# Nanobody substitutions against a tail assembly chaperone

The target was the tail assembly chaperone protein from Caudoviricetes.

Target sequence: MQEQKVVTIKGKDYTVQFPNVGQYYQIEVNKQRLSGGYYNTLLQNPTVSASNALDAIDIEATLSVICPQLLRDLKVGSLSELGLQDFQELRKIYLEQIFPFLKEGYDLLKS

Starting nanobody, numbered sequentially along the chain: EVQLVESGGGVVQPGGSLRLSCVASRIISMRNLMAWYRQTPGNQRDWLATINFLGYAKYADSVKGRFTVSRDNAKNTVYLQMNSLRPEDTALYYCRDLIYDYWGQGTLVTVSS

Predicted starting complex, target first:
Amino acid sequence: MQEQKVVTIKGKDYTVQFPNVGQYYQIEVNKQRLSGGYYNTLLQNPTVSASNALDAIDIEATLSVICPQLLRDLKVGSLSELGLQDFQELRKIYLEQIFPFLKEGYDLLKS
Amino acid sequence: EVQLVESGGGVVQPGGSLRLSCVASRIISMRNLMAWYRQTPGNQRDWLATINFLGYAKYADSVKGRFTVSRDNAKNTVYLQMNSLRPEDTALYYCRDLIYDYWGQGTLVTVSS
């Protein structure tokens, strides 16, 4: 199982680590906090706006635990403050590279 | 590069059924929001159904109750089950990734007696 993945954003490399058990639980807690408890409601709404919100929540919840330097380098208090172009770039990298890396690891654990 | 490929179109009698498939040529994000559209000559593409990665779906009123969208994430495939087909369902059917805004090339459905 791959424990790390390197992604490049605006010419800078970031190492993303596969979460341990404590980090996994913290990510899930972060999703509830960032969504104000509405995470499951968003999941049940198949619209572009709900999907964009879920992506922003998941990216912040996850990266704040497994790659906090990336979020610090964005120089915002939350991804909700990010400009649309920068958010779209981050989201593309997350969905194409980071999410599949995490999913592959979880699938190997069958959890 | 991501390519979406539709298949399963053909000629069917009114009242018949068809199942369309939309397969990605490489791994699409497991969180992608997928949709089906159709287009008749001289008209814009009409939205039919949308499905998210958990299988929650919405439908246009014109097809609700007759069409069902589903997905098999292990196969990177989205399906459109079309029942009780009518001549007005004759069209080119497209799938679309609503997050990346990719379209397939379309599959033709002809409903004719």
């Amino acid at each position: 199982m791959q424990e790390q993945k390197v992604v490049t954003i605006k010419g800078k490399d970031y190492t993303v680590q596969f979460p341990n058990v404590g980090q996994y639980y913290q990510i899930e807690v972060n999703k509830q906090r960032l969504s104000g408890g509405y995470y499951n409601t968003l999941l049940q709404n198949p619209t572009v706006s709900a999907s964009n919100a879920l992506d922003a929540i998941d990216i912040e919840a996850t990266l704040s635990v497994i790659c906090p330097q990336l979020l610090r380098d964005l120089k915002v208090g939350s991804l909700s403050e990010l400009g649309l172009q920068d958010f779209q770039e981050l989201r593309k990298i997350y969905l194409e590279q980071i999410f599949p890396f995490l999913k592959e690891g979880y699938d190997l654990l069958k959890s | 590069e991501v390519q979406l490929v539709e298949s399963g179109g053909g000629v069917v009698q009114p009242g018949g059924s068809l199942r369309l498939s939309c397969v990605a040529s490489r791994i699409i994000s497991m969180r992608n929001l997928m949709a089906w559209y159709r287009q008749t000559p001289g008209n814009q593409r009409d939205w039919l159904a949308t499905i998210n990665f958990l299988g929650y779906a919405k439908y246009a009123d014109s097809v609700k109750g007759r069409f069902t969208v589903s997905r098999d994430n292990a196969k990177n495939t989205v399906y459109l089950q079309m029942n009780s087909l009518r001549p007005e369902d004759t069209a080119l059917y497209y799938c679309r990734d609503l997050i990346y805004d990719y379209w397939g090339q379309g599959t033709l459905v002809t409903v004719s007696s």

Nothing here was made or assayed; all structures and binding effects were computed.

## The CDR loops against the target's L43–V48 segment

The mutant L33V/N52L scored far below the starting design. Binder L33 had rested against target P46, T47 and V48, while binder N52 had touched P46 and hydrogen-bonded to the backbone of L43. The mutant could not be placed reliably on the target. Valine has less reach than leucine, and a leucine side chain cannot form asparagine's hydrogen bond, so either substitution may have been responsible.

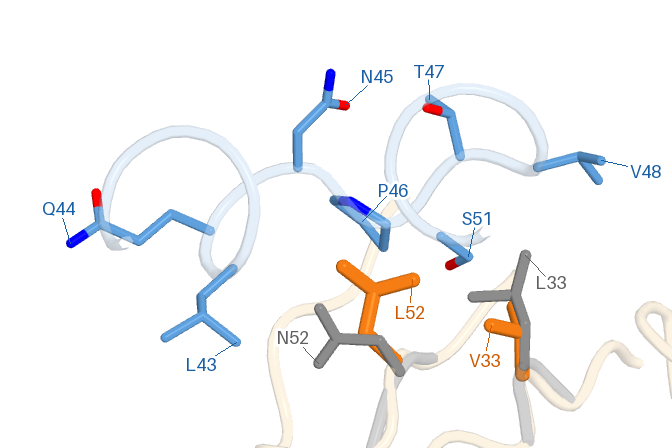
L33V/N52L laid onto the earlier pose, with old side chains gray, new ones orange and target L43, Q44, P46, T47 and V48 blue. These views use one predicted model apiece and draw its polar contacts as dashes; only those that persist from model to model count as bonds in the text.

Predicted affinity decreased sharply with N52Q/I99V. Glutamine kept the amide that binder N52 offered to the target's L43 backbone, but on a longer arm that may have spoiled the geometry. I99 in CDR3 had only grazed target S51, N52 and R91. No dependable complex emerged to show which change mattered.

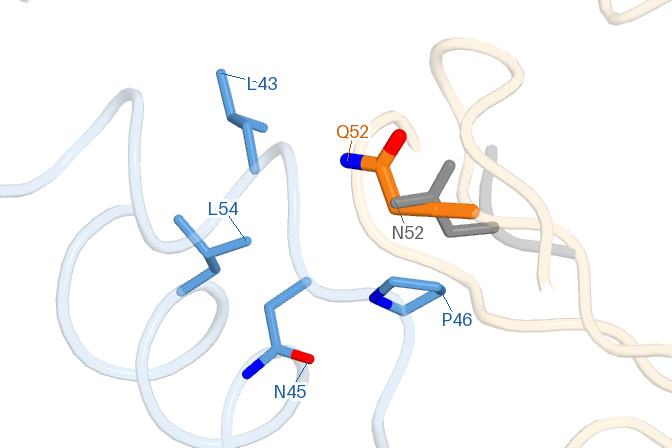
N52Q beside target L43, N45, P46 and L54.

F53T/L98H was predicted to impair binding. In CDR2, F53 had leaned on target L43, whereas the smaller threonine found no lasting partner. In CDR3, histidine still met target V48 as L98 had, though with a more polar surface. Poorer hydrophobic contact at either site was a plausible cause.

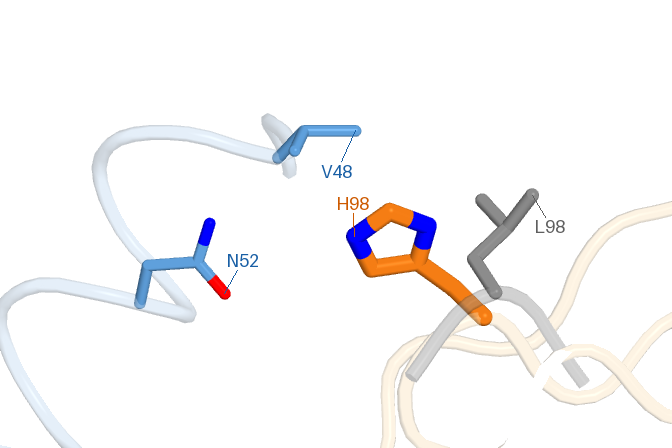
L98H with target V48 and N52.

## CDR1 at the target's acidic patch

R31F/I99L was much less likely to bind than the start, by the model. Binder R31 had formed salt bridges with D55 and D58 on a target helix, and phenylalanine offered these carboxylates neither charge nor a hydrogen-bond donor. That suggested a cause, but the mutant's position was uncertain, and the reshaped CDR3 side chain at 99 could also have contributed.

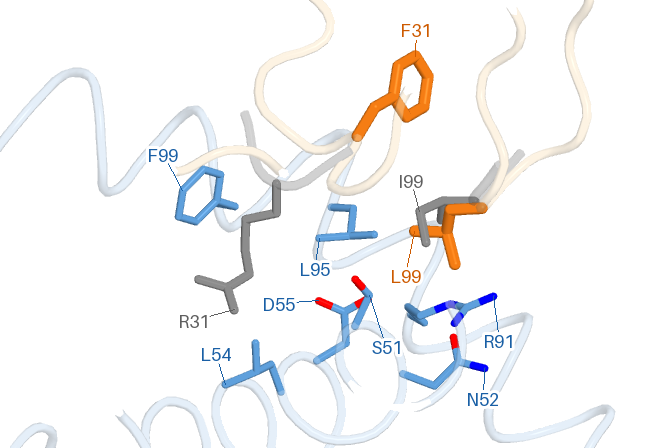
R31F/I99L laid onto the earlier pose, near target S51, N52, L54, D55, R91, L95 and F99.

## The surface around target P46

L33E/Y56F also scored far below the start, and the model could not settle on a binding arrangement. Glutamate brought a charge to the spot where binder L33 had covered the largely nonpolar target P46–V48 stretch, probably a poor match. In CDR2, Y56 had lain across target L43, Q44 and P46; phenylalanine kept its ring but lacked the hydroxyl.

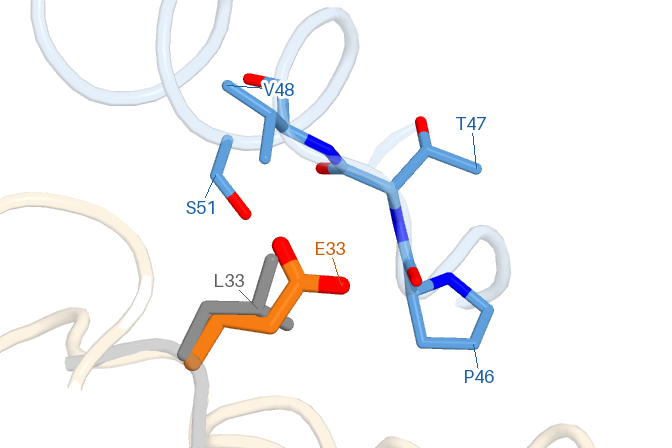
L33E laid onto the earlier pose, facing target P46, T47, V48 and S51.

With Y56H/K58Q, both in CDR2, predicted affinity decreased. Histidine kept the tyrosine's contacts with target Q44 and P46 but no longer reached L43. Glutamine touched target P46 as the lysine had, while binder T50 lost its own contact with that proline. The thinner coverage of this segment may have accounted for the decline.

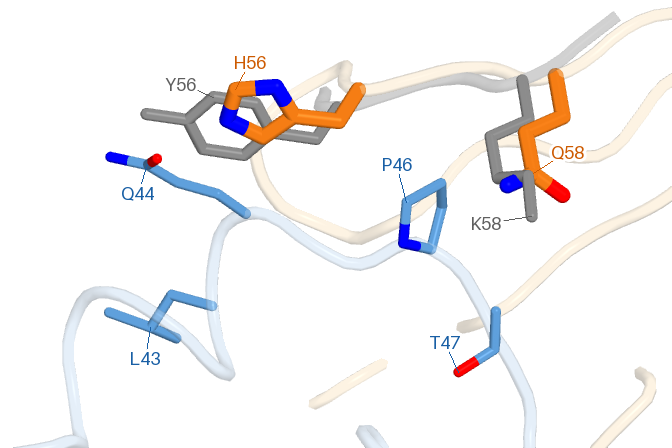
Y56H/K58Q alongside target L43, Q44, P46 and T47.

S29A/N52D was predicted to impair binding severely, and gave no trustworthy structure of the complex. S29 in CDR1 had contacted target L95. Aspartate resembles asparagine in shape, but lacks the donor group that binder N52 presumably presented to the target's L43 backbone. Losing that bond was a reasonable explanation, although the alanine was not examined separately.

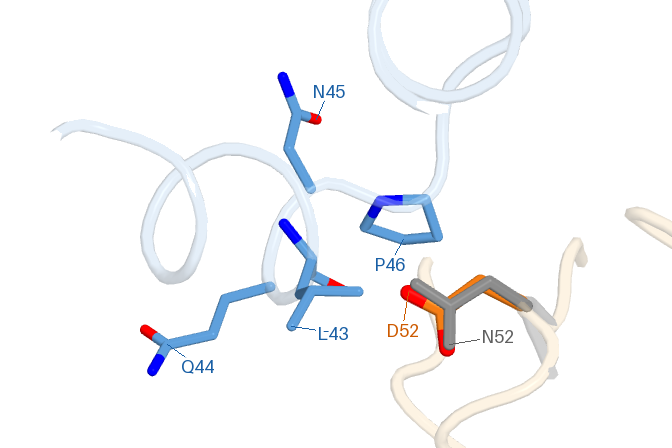
N52D laid onto the earlier pose, next to target L43, Q44, N45 and P46.

For L33S/K58L, predicted affinity again fell steeply, leaving the starting design as the current lead. Small, polar serine was probably unable to replace binder L33 against target P46, T47 and V48. The second substitution removed the charge from binder K58, another neighbor of P46. The modelled placement was too doubtful to reveal new contacts.

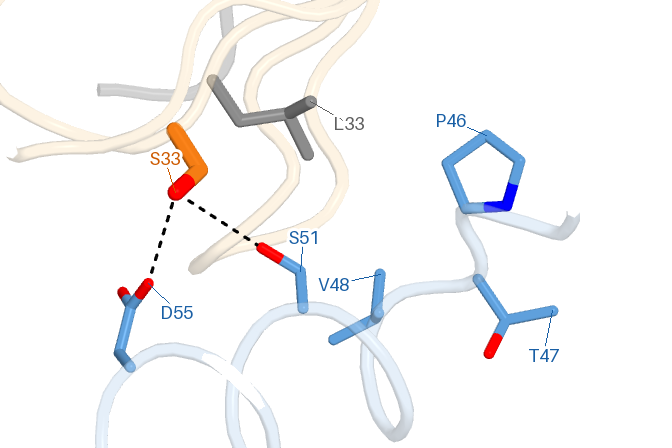
L33S with target P46, T47, V48, S51 and D55.

## The target's S51–D58 helix and Q44

R31H/Y56N scored above the starting design. Binder R31's salt bridges gave way to a close fit of H31 against target S51, L54, D55 and D58. The histidine hydrogen-bonded to both aspartates and to the backbone of D55, and its own backbone bonded to S51. In CDR2, N56 gave up the tyrosine's broad packing, stayed against target Q44 and gained a hydrogen bond to the L43 backbone.

Elsewhere, binder M30 now reached target I59, and binder I99 settled against target V48 and S51. Compact hydrogen-bonding side chains seemed to suit these sites, but neither substitution could be credited alone. Both were carried forward in the current lead.

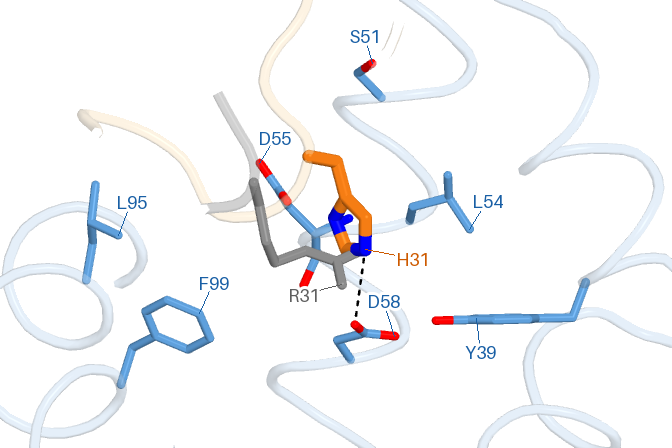
R31H among target Y39, S51, L54, D55, D58, L95 and F99.

Adding I28M/N56K increased predicted affinity further. Binder K56 exchanged the bond to the target's L43 backbone for one to Q44, a natural partner for a long, flexible donor, and still lay against that glutamine. In CDR1, M28 only brushed target R91 and L95, much as I28 had brushed L95.

Binder M30 gained contact with target L95, binder H31 now bonded to target D55 through its own backbone instead of its side chain, and binder I99 lost target S51. The benefit could have come from the lysine, the adjusted CDR1 loop or both. This mutant became the current lead.

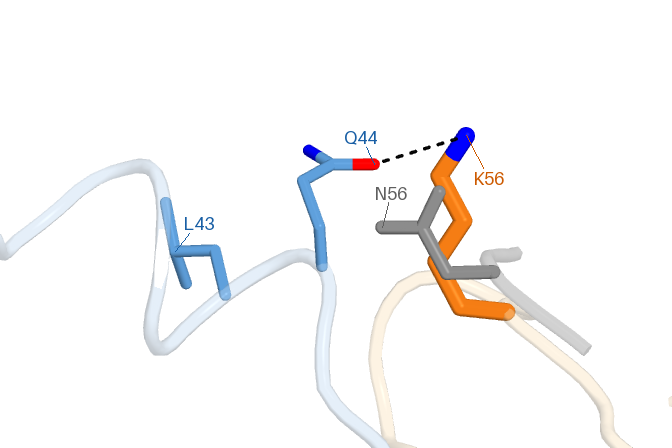
N56K beside target L43 and Q44.

## CDR3 at target V48, with its neighboring loops

S29I/I99L scored far below the current lead. In that design, binder S29 sat against target R91 and binder I99 against target V48; the mutant had no convincing placement. A bulkier residue at 29 may have crowded CDR1, or the different branching of leucine may have fitted poorly at 99.

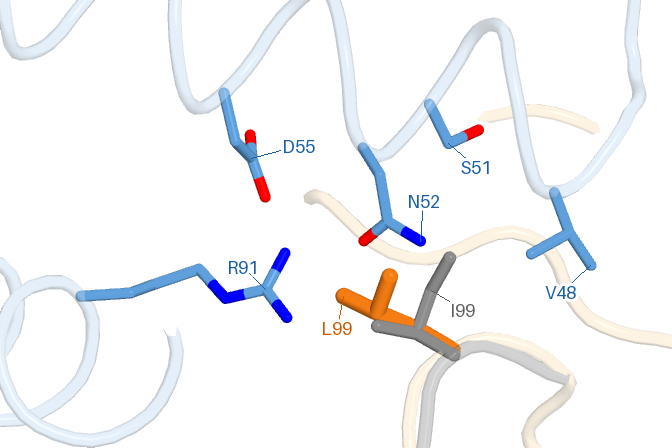
I99L laid onto the earlier pose, near target V48, S51, N52, D55 and R91.

By the model, L33T/L98I made binding much less likely. Binder T33 merely skimmed target P46, where leucine had spanned P46 to V48, and binder I98 failed to keep the contact with V48. Binder T50 also lost target P46, and binder N52 lost its bond to the L43 backbone. New CDR1 contacts, including a hydrogen bond from S29 to target D55, did not compensate. Both replacements branch close to the backbone and may have lacked the shape needed to seat this segment.

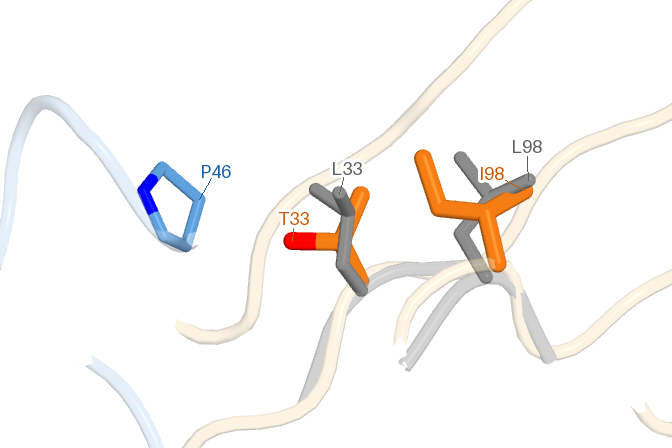
L33T/L98I near target P46, with the old binder laid onto the new pose.

N52M/L98V brought a large decrease in predicted affinity. Neither new side chain held a steady contact, so binder position 52 lost target L43 and P46, and position 98 lost V48. The nanobody shifted, bringing its F53 to target F99 and its I99 to target P46, while its H31 lost backbone bonds to S51 and D55. Loosening the hold on one segment appeared to disturb the helix contacts too.

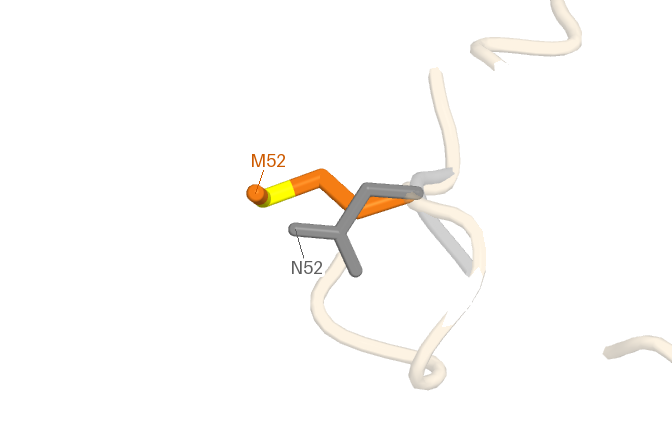
N52M, with the old binder laid onto the new pose and no target residue close enough to draw.

K56S/I99L was predicted to impair binding greatly. Yet binder S56 touched and hydrogen-bonded to target Q44 as the lysine had, and binder L99 kept target V48 while adding S51. The contacts did not explain this result. Every mutant containing I99L had fared far worse, but always alongside another substitution.

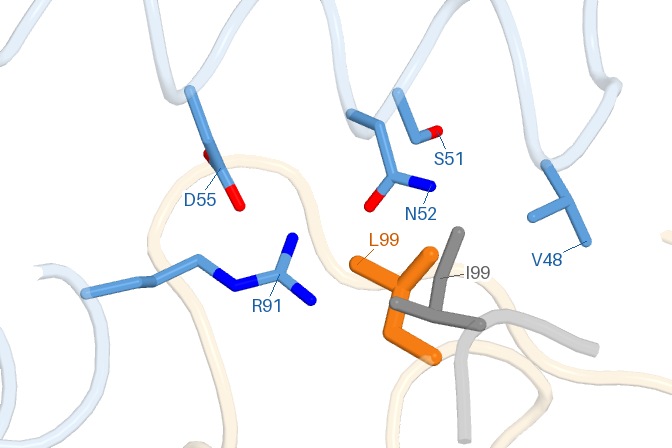
I99L with target V48, S51, N52, D55 and R91.

L54D/L98F scored below the current lead. L54 in CDR2 had made a hydrophobic contact with target L43, which the charged aspartate did not keep. The larger F98 in CDR3 met target P46 instead of V48. The binder moved, gaining contacts from its M28, S29 and F53 to target R91, D55 and F99, respectively, but losing H31's backbone bonds to S51 and D55. The losses apparently outweighed the gains.

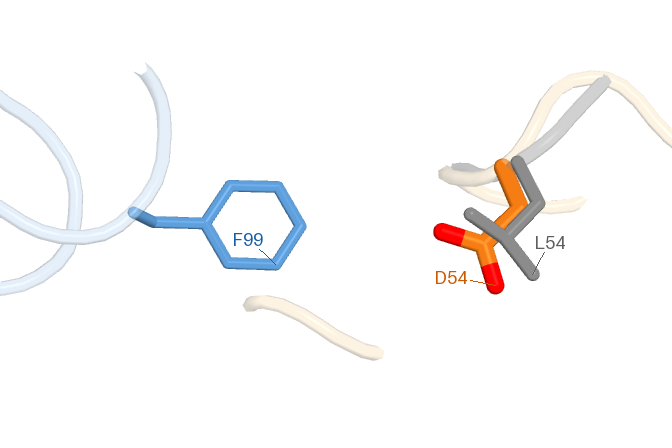
L54D and target F99, with the old binder laid onto the new pose.

With H31D/I99N, predicted affinity dropped sharply, and no reliable complex was obtained. Aspartate put a negative charge where binder H31 had nestled against target D55 and D58, making repulsion a likely factor. Asparagine also replaced binder I99's hydrophobic surface against target V48 with a polar one.

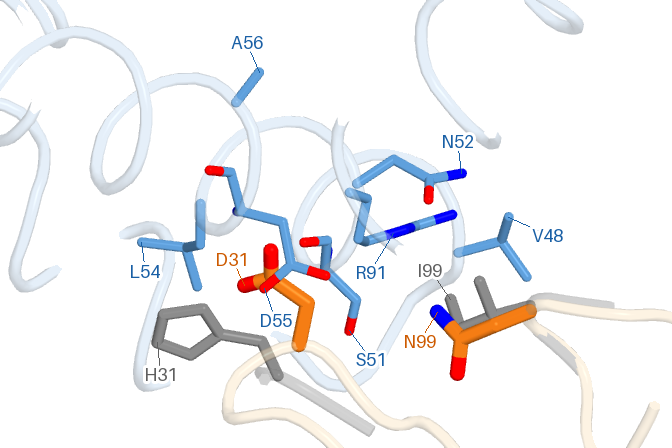
H31D/I99N laid onto the earlier pose, among target V48, S51, N52, L54, D55, A56 and R91.

## The whole interface

The best design carried I28M/R31H/Y56K relative to the start. It scored far above the starting nanobody, and its interface was predicted with moderate confidence.

Final sequence: EVQLVESGGGVVQPGGSLRLSCVASRIMSMHNLMAWYRQTPGNQRDWLATINFLGKAKYADSVKGRFTVSRDNAKNTVYLQMNSLRPEDTALYYCRDLIYDYWGQGTLVTVSS

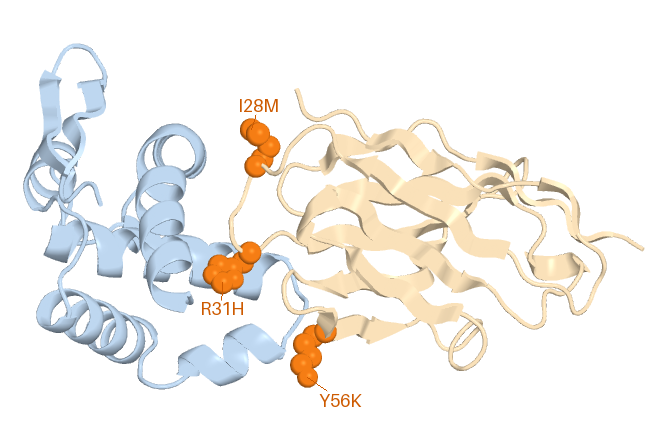
The final complex, with the target pale blue, the binder pale orange and the I28M/R31H/Y56K side chains as orange spheres.

The predictions favored a binder that held two neighboring target surfaces together. At the acidic S51–D58 helix, they favored histidine at binder position 31, able both to pack and to hydrogen-bond. Beside it, binder M30 lay against target I59, Y94, L95 and F99. Binder R26 formed a salt bridge with target E96, and binder Y100 hydrogen-bonded to target R91, although positions 26, 30 and 100 were never varied.

At the target's L43–V48 segment, the favored binder had leucine at 33 over P46–V48, asparagine at 52 for the L43 backbone, and lysine at 56 bonding to Q44. Its T50 and K58 flanked P46, its hydrophobic L54 covered L43, and its L98 and I99 covered V48.

Because substitutions came in pairs, the preferences at single positions remained inferences. On that basis, the predictions argued against acidic or purely hydrophobic residues at binder position 31, shorter or polar residues at 33, and every replacement tried at 52, 98 and 99, even conservative swaps between leucine and isoleucine.